# Lecture Notes: A Nanobody Against a BLUF Domain-Containing Protein

Target, BLUF domain-containing protein from *Paracoccus*: MITNLLYRSETTLQPKDPKLKAILAQARHRNGNMDITGYLHWEDGIFHQWIEGPEAELQIVERHIYGSKSHHGLTVLGRNVVPMRQFPGWDMALGLSEENMLFNFIATHEAGTADHQEYAKAVLAFMHAQSGTQVR

Starting nanobody, numbered sequentially along the chain: QVQLQESGGGLVQAGGSLRLSCAASGITSSIYRMAWYRQTPGKQRERIAIILSDGATNYVDSVKGRFTISRDDAKNTMYLQMNSLIPEDTAVYYCNLREIGLYYSEKFWGRGTQVTVSS

Predicted structure:
């Protein structure tokens, strides 16, 4: 069984900030050692992150995320136990946008729904659409 | 609908100070962040300072130590204190606000205010 977590948060970091590059490098190293996979989307100072893996390892990563000073205003959008991963083979995929790519995507794909489950589905669909264009 | 009104721009001698203000109205979300951008002719807008709803801030290197962003949530107003001004700070300064709702986010811009630093 695989546990997943989707959250949203705010950051003051921009793509050119060395701290953002350092966060990614650290996450990729940690995730590779812990059988964690995921997708991080940065959009004009808003993070959406999907992480998934074994429950025990995921809880360790969760504590690091909750304690991190690199983001603020964390909102959990979903946490589930499922049979399969969404991003097998990605220690941490990254999407960057100065535009409203994610929010425009959500607006055209059931944005009128006001519950966390529908929002999380739309975010995940966006991440899949973006990951299909990425080079590992 | 969110509306932003900047004030406090003008002409100042190098080494001088200015304080910009941005008053926001029409905010419907309890969470919003504000930022100052500036633009010189022929260049893209650059975000120079940001303040989050919890008060966390960041600055680009070119203004660190000279500029201070702050907010007064009771008045829905953001400020930029600009000290030790240099001619390179000459630009149009724009207020930016991003509302962060539970399932949406939207950006709003002010009309801009000119800052001119003479040597």
């Amino acid at each position: 069984m695989i546990t997943n977590l989707l959250y949203r948060s705010e950051t003051t970091l921009q793509p050119k900030d060395p701290k953002l590059k350092a966060i990614l490098a650290q996450a990729r190293h940690r995730n590779g050692n812990m059988d964690i996979t995921g997708y991080l989307h940065w959009e004009d100072g808003i993070f959406h992150q999907w992480i998934e893996g074994p429950e025990a390892e995921l809880q360790i990563v969760e504590r690091h995320i909750y304690g991190s000073k690199s983001h603020h205003g964390l909102t959990v959008l979903g946490r589930n136990v499922v049979p399969m991963r969404q991003f097998p083979g990605w220690d941490m995929a990254l999407g960057l946008s100065e535009e409203n790519m994610l929010f425009n995507f959500i607006a055209t794909h059931e944005a009128g729904t006001a519950d966390h489950q529908e929002y999380a589905k739309a975010v995940l669909a966006f991440m899949h659409a973006q990951s299909g264009t990425q080079v590992r | 609908q969110v509306q932003l009104q900047e004030s406090g721009g003008g002409l100042v001698q190098a080494g001088g100070s200015l304080r910009l203000s941005c008053a926001a109205s029409g905010i419907t979300s309890s969470i919003y962040r504000m930022a100052w951008y500036r633009q010189t002719p022929g260049k893209q807008r650059e975000r120079i300072a940001i303040i989050l709803s919890d008060g966390a801030t960041n600055y680009v290197d070119s203004v660190k130590g000279r500029f201070t962003i702050s907010r007064d949530d009771a008045k829905n107003t953001m400020y930029l204190q600009m000290n030790s001004l240099i001619p390179e700070d000459t630009a149009v300064y724009y207020c930016n606000l991003r509302e962060i709702g539970l399932y949406y986010s939207e950006k709003f811009w002010g009309r801009g205010t000119q800052v001119t630093v003479s040597s």

Every structure and every binding effect described here was computed, not measured.

## Round 1: Leu52 to Arg and Ala56 to Thr

Due to Leu52 to Arg and Ala56 to Thr, the predicted interaction was severely undermined relative to the baseline, here the starting design. Both residues sit in the binder's CDR2. Leu52 had packed on the target's Thr12 and His72, and Ala56 on His72. The model could not place the variant reliably, so no new contacts can be read. A long, charged arginine was probably a poor substitute for a greasy leucine, but the pair leaves the blame unassigned. The baseline stayed.

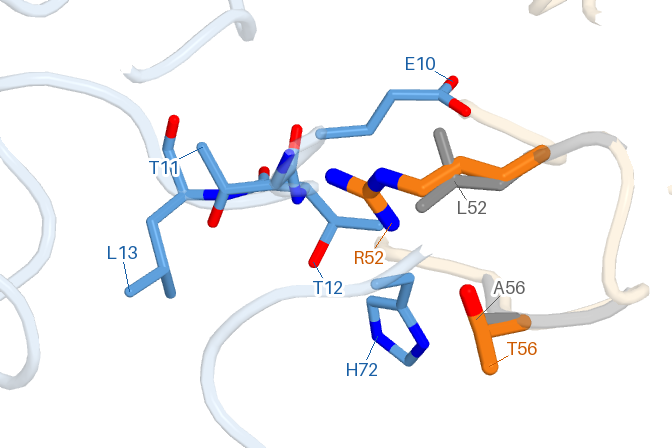
Leu52 to Arg and Ala56 to Thr, laid onto the earlier design's pose, with the old side chains gray, the new ones orange and the target's residues, including Thr12 and His72, blue. In every panel, a dashed line is a polar contact in that particular model; the text follows the consensus of the predictions, so the two can differ.

## Round 2: Leu52 to Lys

In the Leu52 to Lys variant, recognition of the target was predicted to be far poorer than in the baseline. This substitution came alone, so the loss belongs to position 52. Leucine's packing on the target's Thr12 and His72 was again replaced by a side chain with no dependable placement. The likely problem was a positive charge where a hydrophobic group had fitted. The baseline was kept.

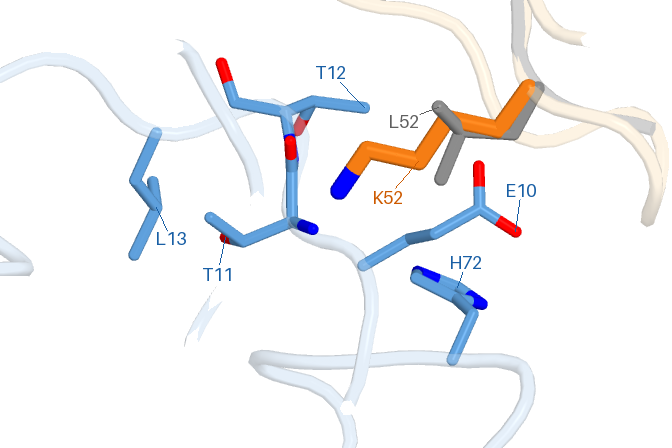
Leu52 to Lys, laid onto the earlier design's pose, near the target's Thr12 and His72.

## Round 3: Asp54 to Asn and Tyr103 to Val

For the Asp54 to Asn and Tyr103 to Val variant, the predicted binding affinity declined steeply. In CDR2, Asp54 had hydrogen-bonded to the target's His72 and packed on it. In CDR3, Tyr103 had packed on Thr113, Asp115, His116 and Tyr119 of the target, and its side chain had hydrogen-bonded to the backbone of His116. No trustworthy pose emerged. Valine has neither ring nor hydroxyl, which may explain part of the loss, though the two changes cannot be separated. The baseline was unchanged.

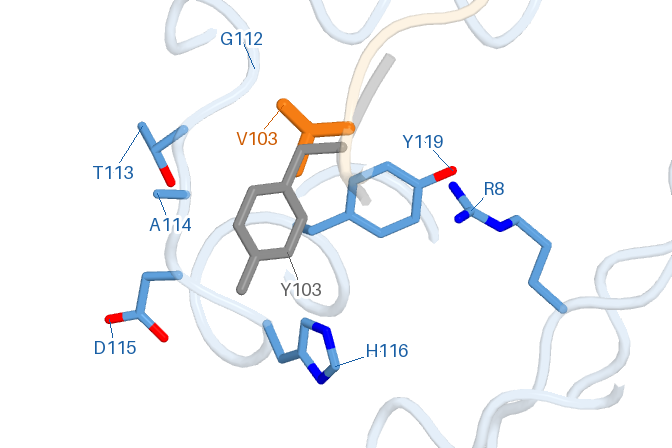
Tyr103 to Val, with the target's Thr113, His116 and Tyr119 among the residues drawn.

## Round 4: Thr57 to Gly

As long as Thr57 to Gly was included, the binder was predicted to underperform the baseline by a wide margin. Thr57, in CDR2, had made only slight contact with the target's Thr12, so lost contacts do not account for so large a drop. Glycine's flexibility may have loosened the loop, but with no reliable pose that remains a guess. The substitution was dropped.

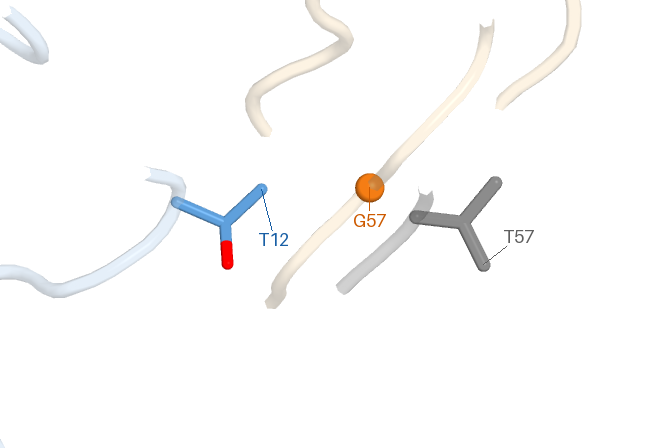
Thr57 to Gly beside the target's Thr12.

## Round 5: Thr57 to Ile and Tyr104 to Trp

Mutation: Thr57 to Ile and Tyr104 to Trp | predicted binding call: improved relative to the baseline. Ile57 still only grazed the target's Thr12. In CDR3, Tyr104 had lightly touched the target's Arg8 and Phe103; Trp104 lightly touched Phe103 and Tyr119. Such small shifts do not explain the gain, and neither substitution can claim it alone. Both were carried forward into a new baseline.

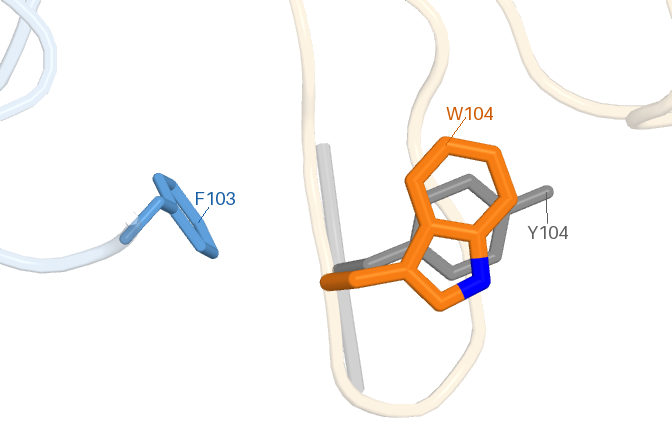
Tyr104 to Trp beside the target's Phe103.

## Round 6: Tyr103 to Arg and Lys107 to Arg

Basically, Tyr103 to Arg with Lys107 to Arg pushed predicted binding sharply downward. Tyr103, which in this baseline also packed on the target's Ala114, gave way to an arginine that only skimmed Gly112 and Thr113. Arg107 kept the salt bridge to the target's Asp44 and packed on it, but lost lysine's hydrogen bond to the backbone of Glu98. Binder Ser105 also lost its backbone hydrogen bond to Asn100. The missing aromatic ring at 103 is a plausible main cause, though not an isolated one. The baseline stood.

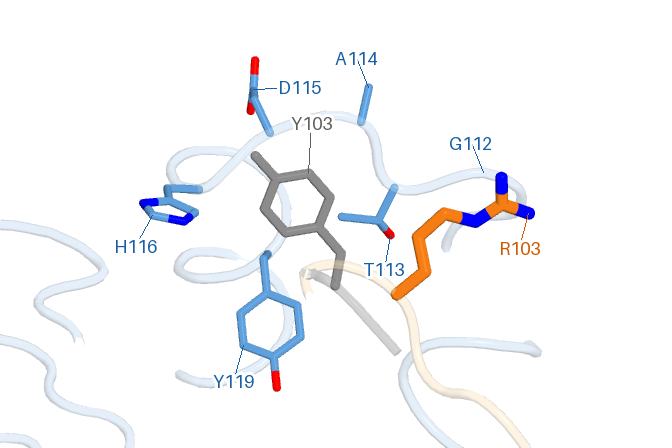
Tyr103 to Arg, with the target's Gly112, Thr113, His116 and Tyr119 among the residues drawn.

## Round 7: Ile100 to Arg and Leu102 to Asp

Due to Ile100 to Arg and Leu102 to Asp, the interaction was predicted to be badly undermined. In CDR3, Ile100 had packed on the target's Glu10 and Ile46, while Leu102 had used its backbone to hydrogen-bond to Arg8. The variant had no dependable pose. Putting a charge beside the hydrophobic Ile46 was probably unfavorable, but the pair does not show which change did more harm. Neither was kept.

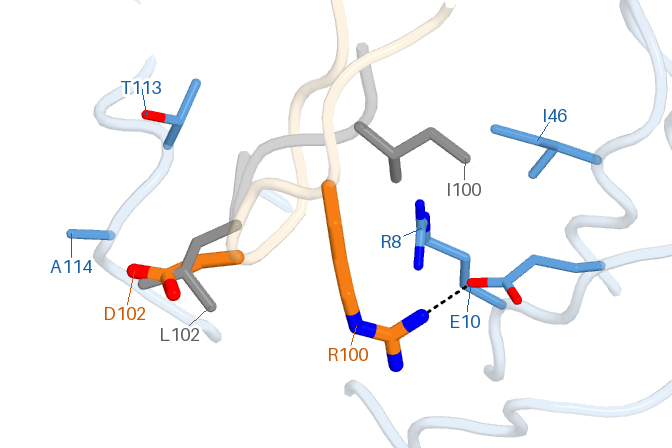
Ile100 to Arg and Leu102 to Asp, with the target's Arg8, Glu10 and Ile46 among the residues drawn.

## Round 8: Arg98 to Tyr and Ser105 to Tyr

In the Arg98 to Tyr and Ser105 to Tyr variant, recognition of the target was predicted to be much poorer than in the baseline. Arg98 had formed a salt bridge with the target's Asp44, packed on Asp44 and Ile46, and hydrogen-bonded to Asn100. Ser105 had packed on Phe103 and made a backbone hydrogen bond to Asn100. The new contacts could not be resolved. Tyrosine lacks the positive charge needed to pair with Asp44, a likely contributor. The baseline held.

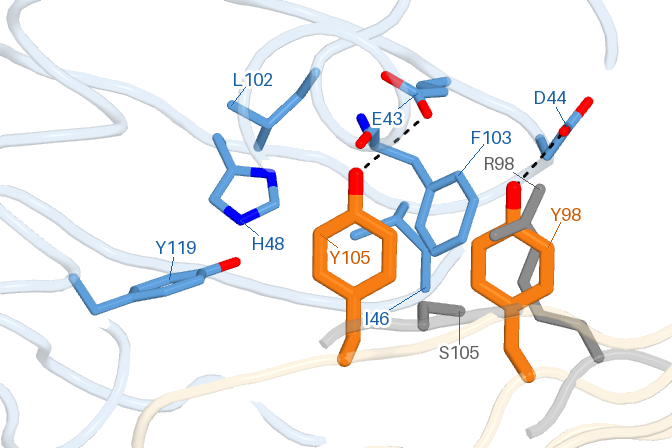
Arg98 to Tyr and Ser105 to Tyr, with the target's Asp44, Ile46 and Phe103 among the residues drawn.

## Round 9: Ile100 to Val and Tyr103 to Met

For the Ile100 to Val and Tyr103 to Met variant, the predicted binding affinity declined strongly. Val100 still packed on the target's Ile46 but no longer on Glu10. Met103 packed on Ile106, Thr113, Ala114 and Tyr119, yet lost Asp115, His116 and the hydrogen bond to His116's backbone. Binder Leu102 gained packing on Ala114 and His116, evidently not enough to compensate. Methionine fills space but has no hydroxyl, which may have mattered here. The baseline remained.

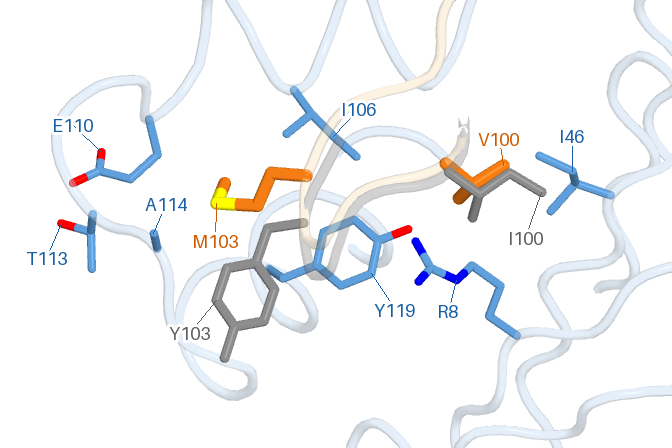
Ile100 to Val and Tyr103 to Met, with the target's Ile46, Ile106, Thr113 and Tyr119 among the residues drawn.

## Round 10: Leu102 to Trp and Ser105 to Ile

As long as Leu102 to Trp and Ser105 to Ile were included, the binder was predicted to fall far short of the baseline. Trp102 kept the backbone hydrogen bond to the target's Arg8 and packed on Thr75 and His116. Ile105 packed on Arg8 and Phe103 but lost the backbone bond to Asn100. Elsewhere, hydrogen bonds from Arg98 to Asn100, Tyr103 to His116's backbone and Lys107 to Glu98's backbone disappeared. The added bulk may have displaced these neighbors. Both substitutions were discarded.

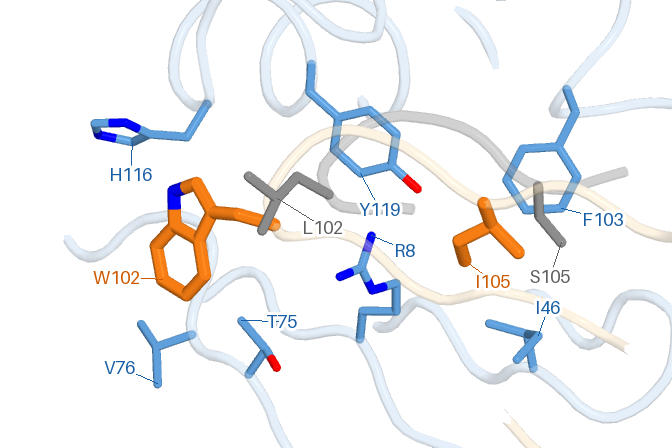
Leu102 to Trp and Ser105 to Ile, with the target's Arg8, Thr75, Phe103 and His116 among the residues drawn.

## Round 11: Leu102 to Pro

Mutation: Leu102 to Pro | predicted binding call: improved relative to the baseline. The gain came even though the backbone hydrogen bond to the target's Arg8 was lost, leaving Pro102 only glancing contact with Arg8 and Tyr119. The contacts therefore do not explain it. Proline's rigidity may have helped hold CDR3 in shape, which is an inference only. As a single substitution, it earned the credit itself and joined the baseline.

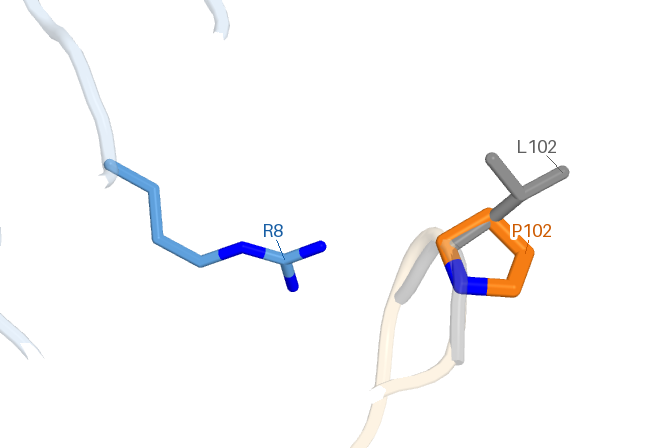
Leu102 to Pro beside the target's Arg8.

## Round 12: Arg98 to Asn

Basically, Arg98 to Asn pushed predicted binding steeply downward. Arg98 had held the salt bridge to the target's Asp44, packed on Asp44 and Ile46, and hydrogen-bonded to Asn100. Asparagine is polar but shorter and uncharged, so it could not have replaced the salt bridge. No reliable pose was available to show what it did instead. Because the change was tested alone, the loss can be assigned to position 98. The baseline was retained.

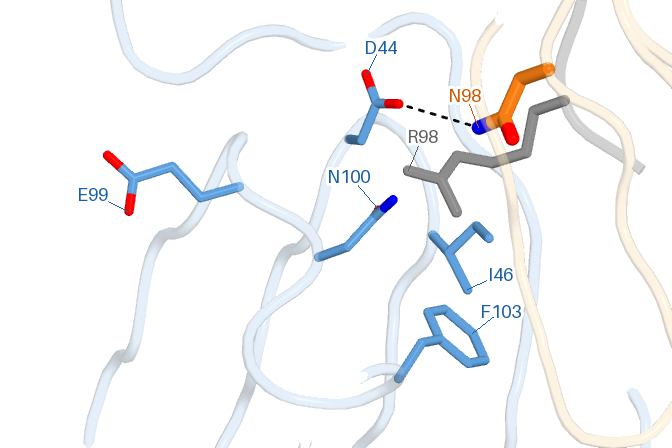
Arg98 to Asn, with the target's Asp44, Ile46 and Asn100 among the residues drawn.

## Round 13: Ile50 to Lys

Due to Ile50 to Lys, the interaction was predicted to be heavily undermined. Ile50, in CDR2, had packed on the target's Thr12. The lysine variant could not be placed with confidence. As at neighboring position 52, a charged side chain was probably ill suited to a spot previously filled by a hydrophobic one. The baseline did not change.

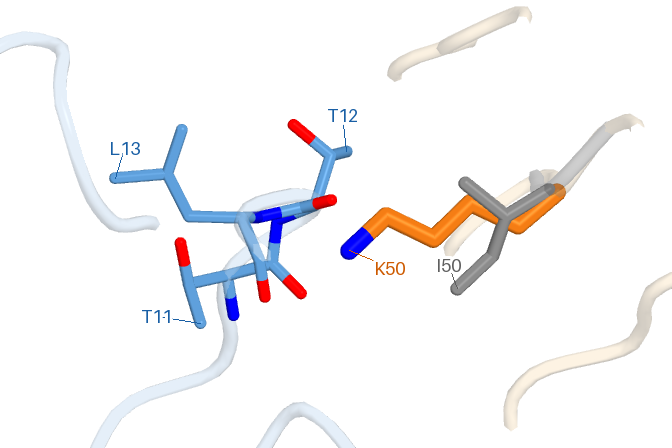
Ile50 to Lys, laid onto the earlier design's pose, near the target's Thr12.

## Round 14: Asp54 to Asn and Ser105 to Val

In the Asp54 to Asn and Ser105 to Val variant, recognition of the target was predicted to be far poorer than in the baseline. Asp54 had hydrogen-bonded to the target's His72 and packed on it; Ser105 had packed on Phe103. What replaced these contacts could not be determined. Loss of aspartate's negative charge beside His72 may have contributed, but Asn54 had again been tested only alongside another change. The baseline stayed in place.

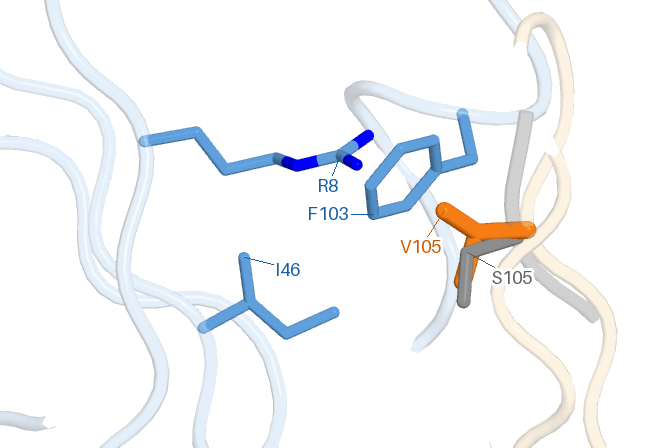
Ser105 to Val, laid onto the earlier design's pose, with the target's Arg8, Ile46 and Phe103.

## Round 15: Tyr103 to Gly and Trp104 to Tyr

For the Tyr103 to Gly and Trp104 to Tyr variant, the predicted binding affinity declined, though less drastically than in the other losing rounds. Gly103 kept only faint contacts, including Thr113 and Tyr119 of the target, and the hydrogen bond to His116's backbone was gone. Tyr104 barely met Phe103. Binder Pro102 gained packing on Ala114, while Arg98 lost its packing on Asp44. Glycine has no side chain to fill tyrosine's place, a probable factor. The baseline survived.

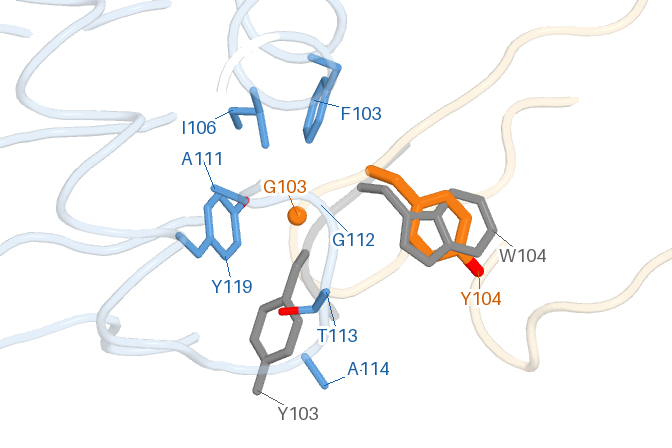
Tyr103 to Gly and Trp104 to Tyr, with the target's Phe103, Thr113, Ala114 and Tyr119 among the residues drawn.

## Round 16: Arg98 to Thr and Ile100 to Asp

As long as Arg98 to Thr and Ile100 to Asp were included, the binder was predicted to underperform the baseline by a large margin. Arg98's salt bridge to the target's Asp44 and hydrogen bond to Asn100 were at stake, as was Ile100's packing on Glu10 and Ile46. No dependable pose resulted. Together the changes removed a positive charge and added a negative one near acidic Asp44 and Glu10, a likely source of repulsion. Neither was adopted.

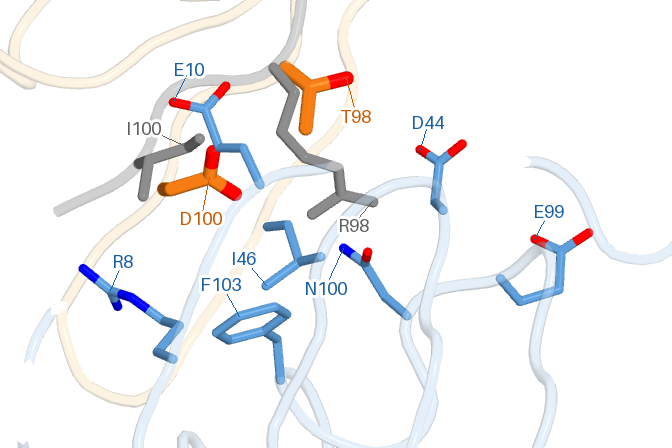
Arg98 to Thr and Ile100 to Asp, laid onto the earlier design's pose, with the target's Glu10, Asp44, Ile46 and Asn100 among the residues drawn.

## Round 17: Arg33 to Gln and Ile57 to Phe

Mutation: Arg33 to Gln and Ile57 to Phe | predicted binding call: improved relative to the baseline. In CDR1, Arg33 had formed a salt bridge with the target's Asp44. Gln33 instead hydrogen-bonded to Glu10 and to Gly45's backbone, packing on both residues. Phe57 still only brushed Thr12.

The surroundings rearranged as well. Framework Arg47 gained a salt bridge to Asp44 and a backbone hydrogen bond to Gln14. Arg98 lost its salt bridge and packing with Asp44 but hydrogen-bonded to that residue's backbone, and Asn58 lost its hydrogen bond to Thr12. Glutamine's neutral, polar side chain plausibly suited this spot, though Phe57 may share the credit. Both were carried forward.

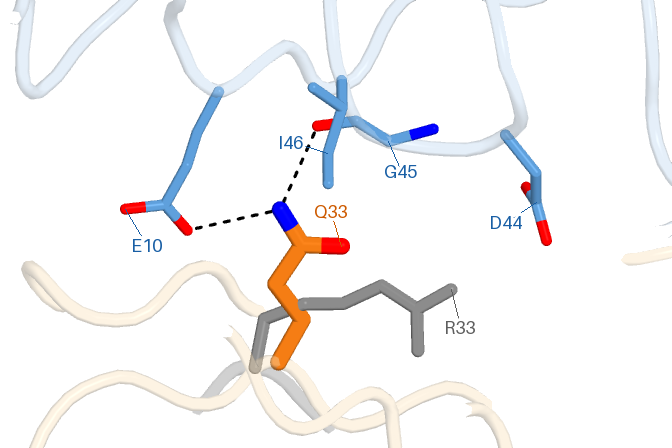
Arg33 to Gln, with the target's Glu10, Asp44, Gly45 and Ile46.

## The Final Design

The last baseline was the best overall, and was predicted to bind far better than the start. It carried Arg33 to Gln, Thr57 to Phe, Leu102 to Pro and Tyr104 to Trp.

Final nanobody: QVQLQESGGGLVQAGGSLRLSCAASGITSSIYQMAWYRQTPGKQRERIAIILSDGAFNYVDSVKGRFTISRDDAKNTMYLQMNSLIPEDTAVYYCNLREIGPYWSEKFWGRGTQVTVSS

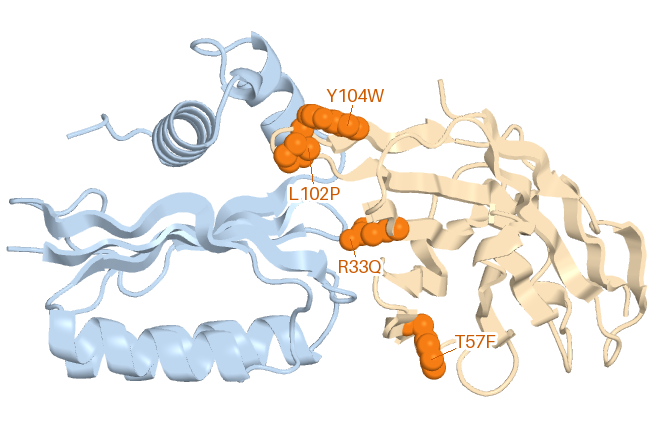
The whole final complex, with the target pale blue, the binder pale orange and the side chains that differ from the start shown as orange spheres.

## What This Target Wants from a Binder

The predictions favored hydrophobic side chains at CDR2 positions 50 and 52, against the target's Thr12 and His72; lysine alone was costly at either. They also favored keeping Asp54 beside His72, although asparagine there was tested only in pairs. Position 57 tolerated Ile and Phe within improving pairs, while Gly alone did badly.

In CDR3, Arg98 was the clearest requirement: Asn failed alone, and Tyr and Thr failed in pairs. The target's acidic Asp44 favored positively charged partners, with Lys107 and, finally, Arg47 forming salt bridges to it. Position 100 seemed to want Ile against Ile46, and position 103 Tyr against the Thr113 to Tyr119 region. Every replacement tried at either lost, but always in company. Ser105 likewise had no successful replacement, again only in pairs.

Pro102 was favored on its own evidence. Trp104 and Gln33 arrived in improving pairs, so their individual value remains open. Above all, the predictions advise against placing charge on the hydrophobic CDR2 contacts, removing Arg98's charge, or giving up Tyr103's aromatic ring without testing that change alone.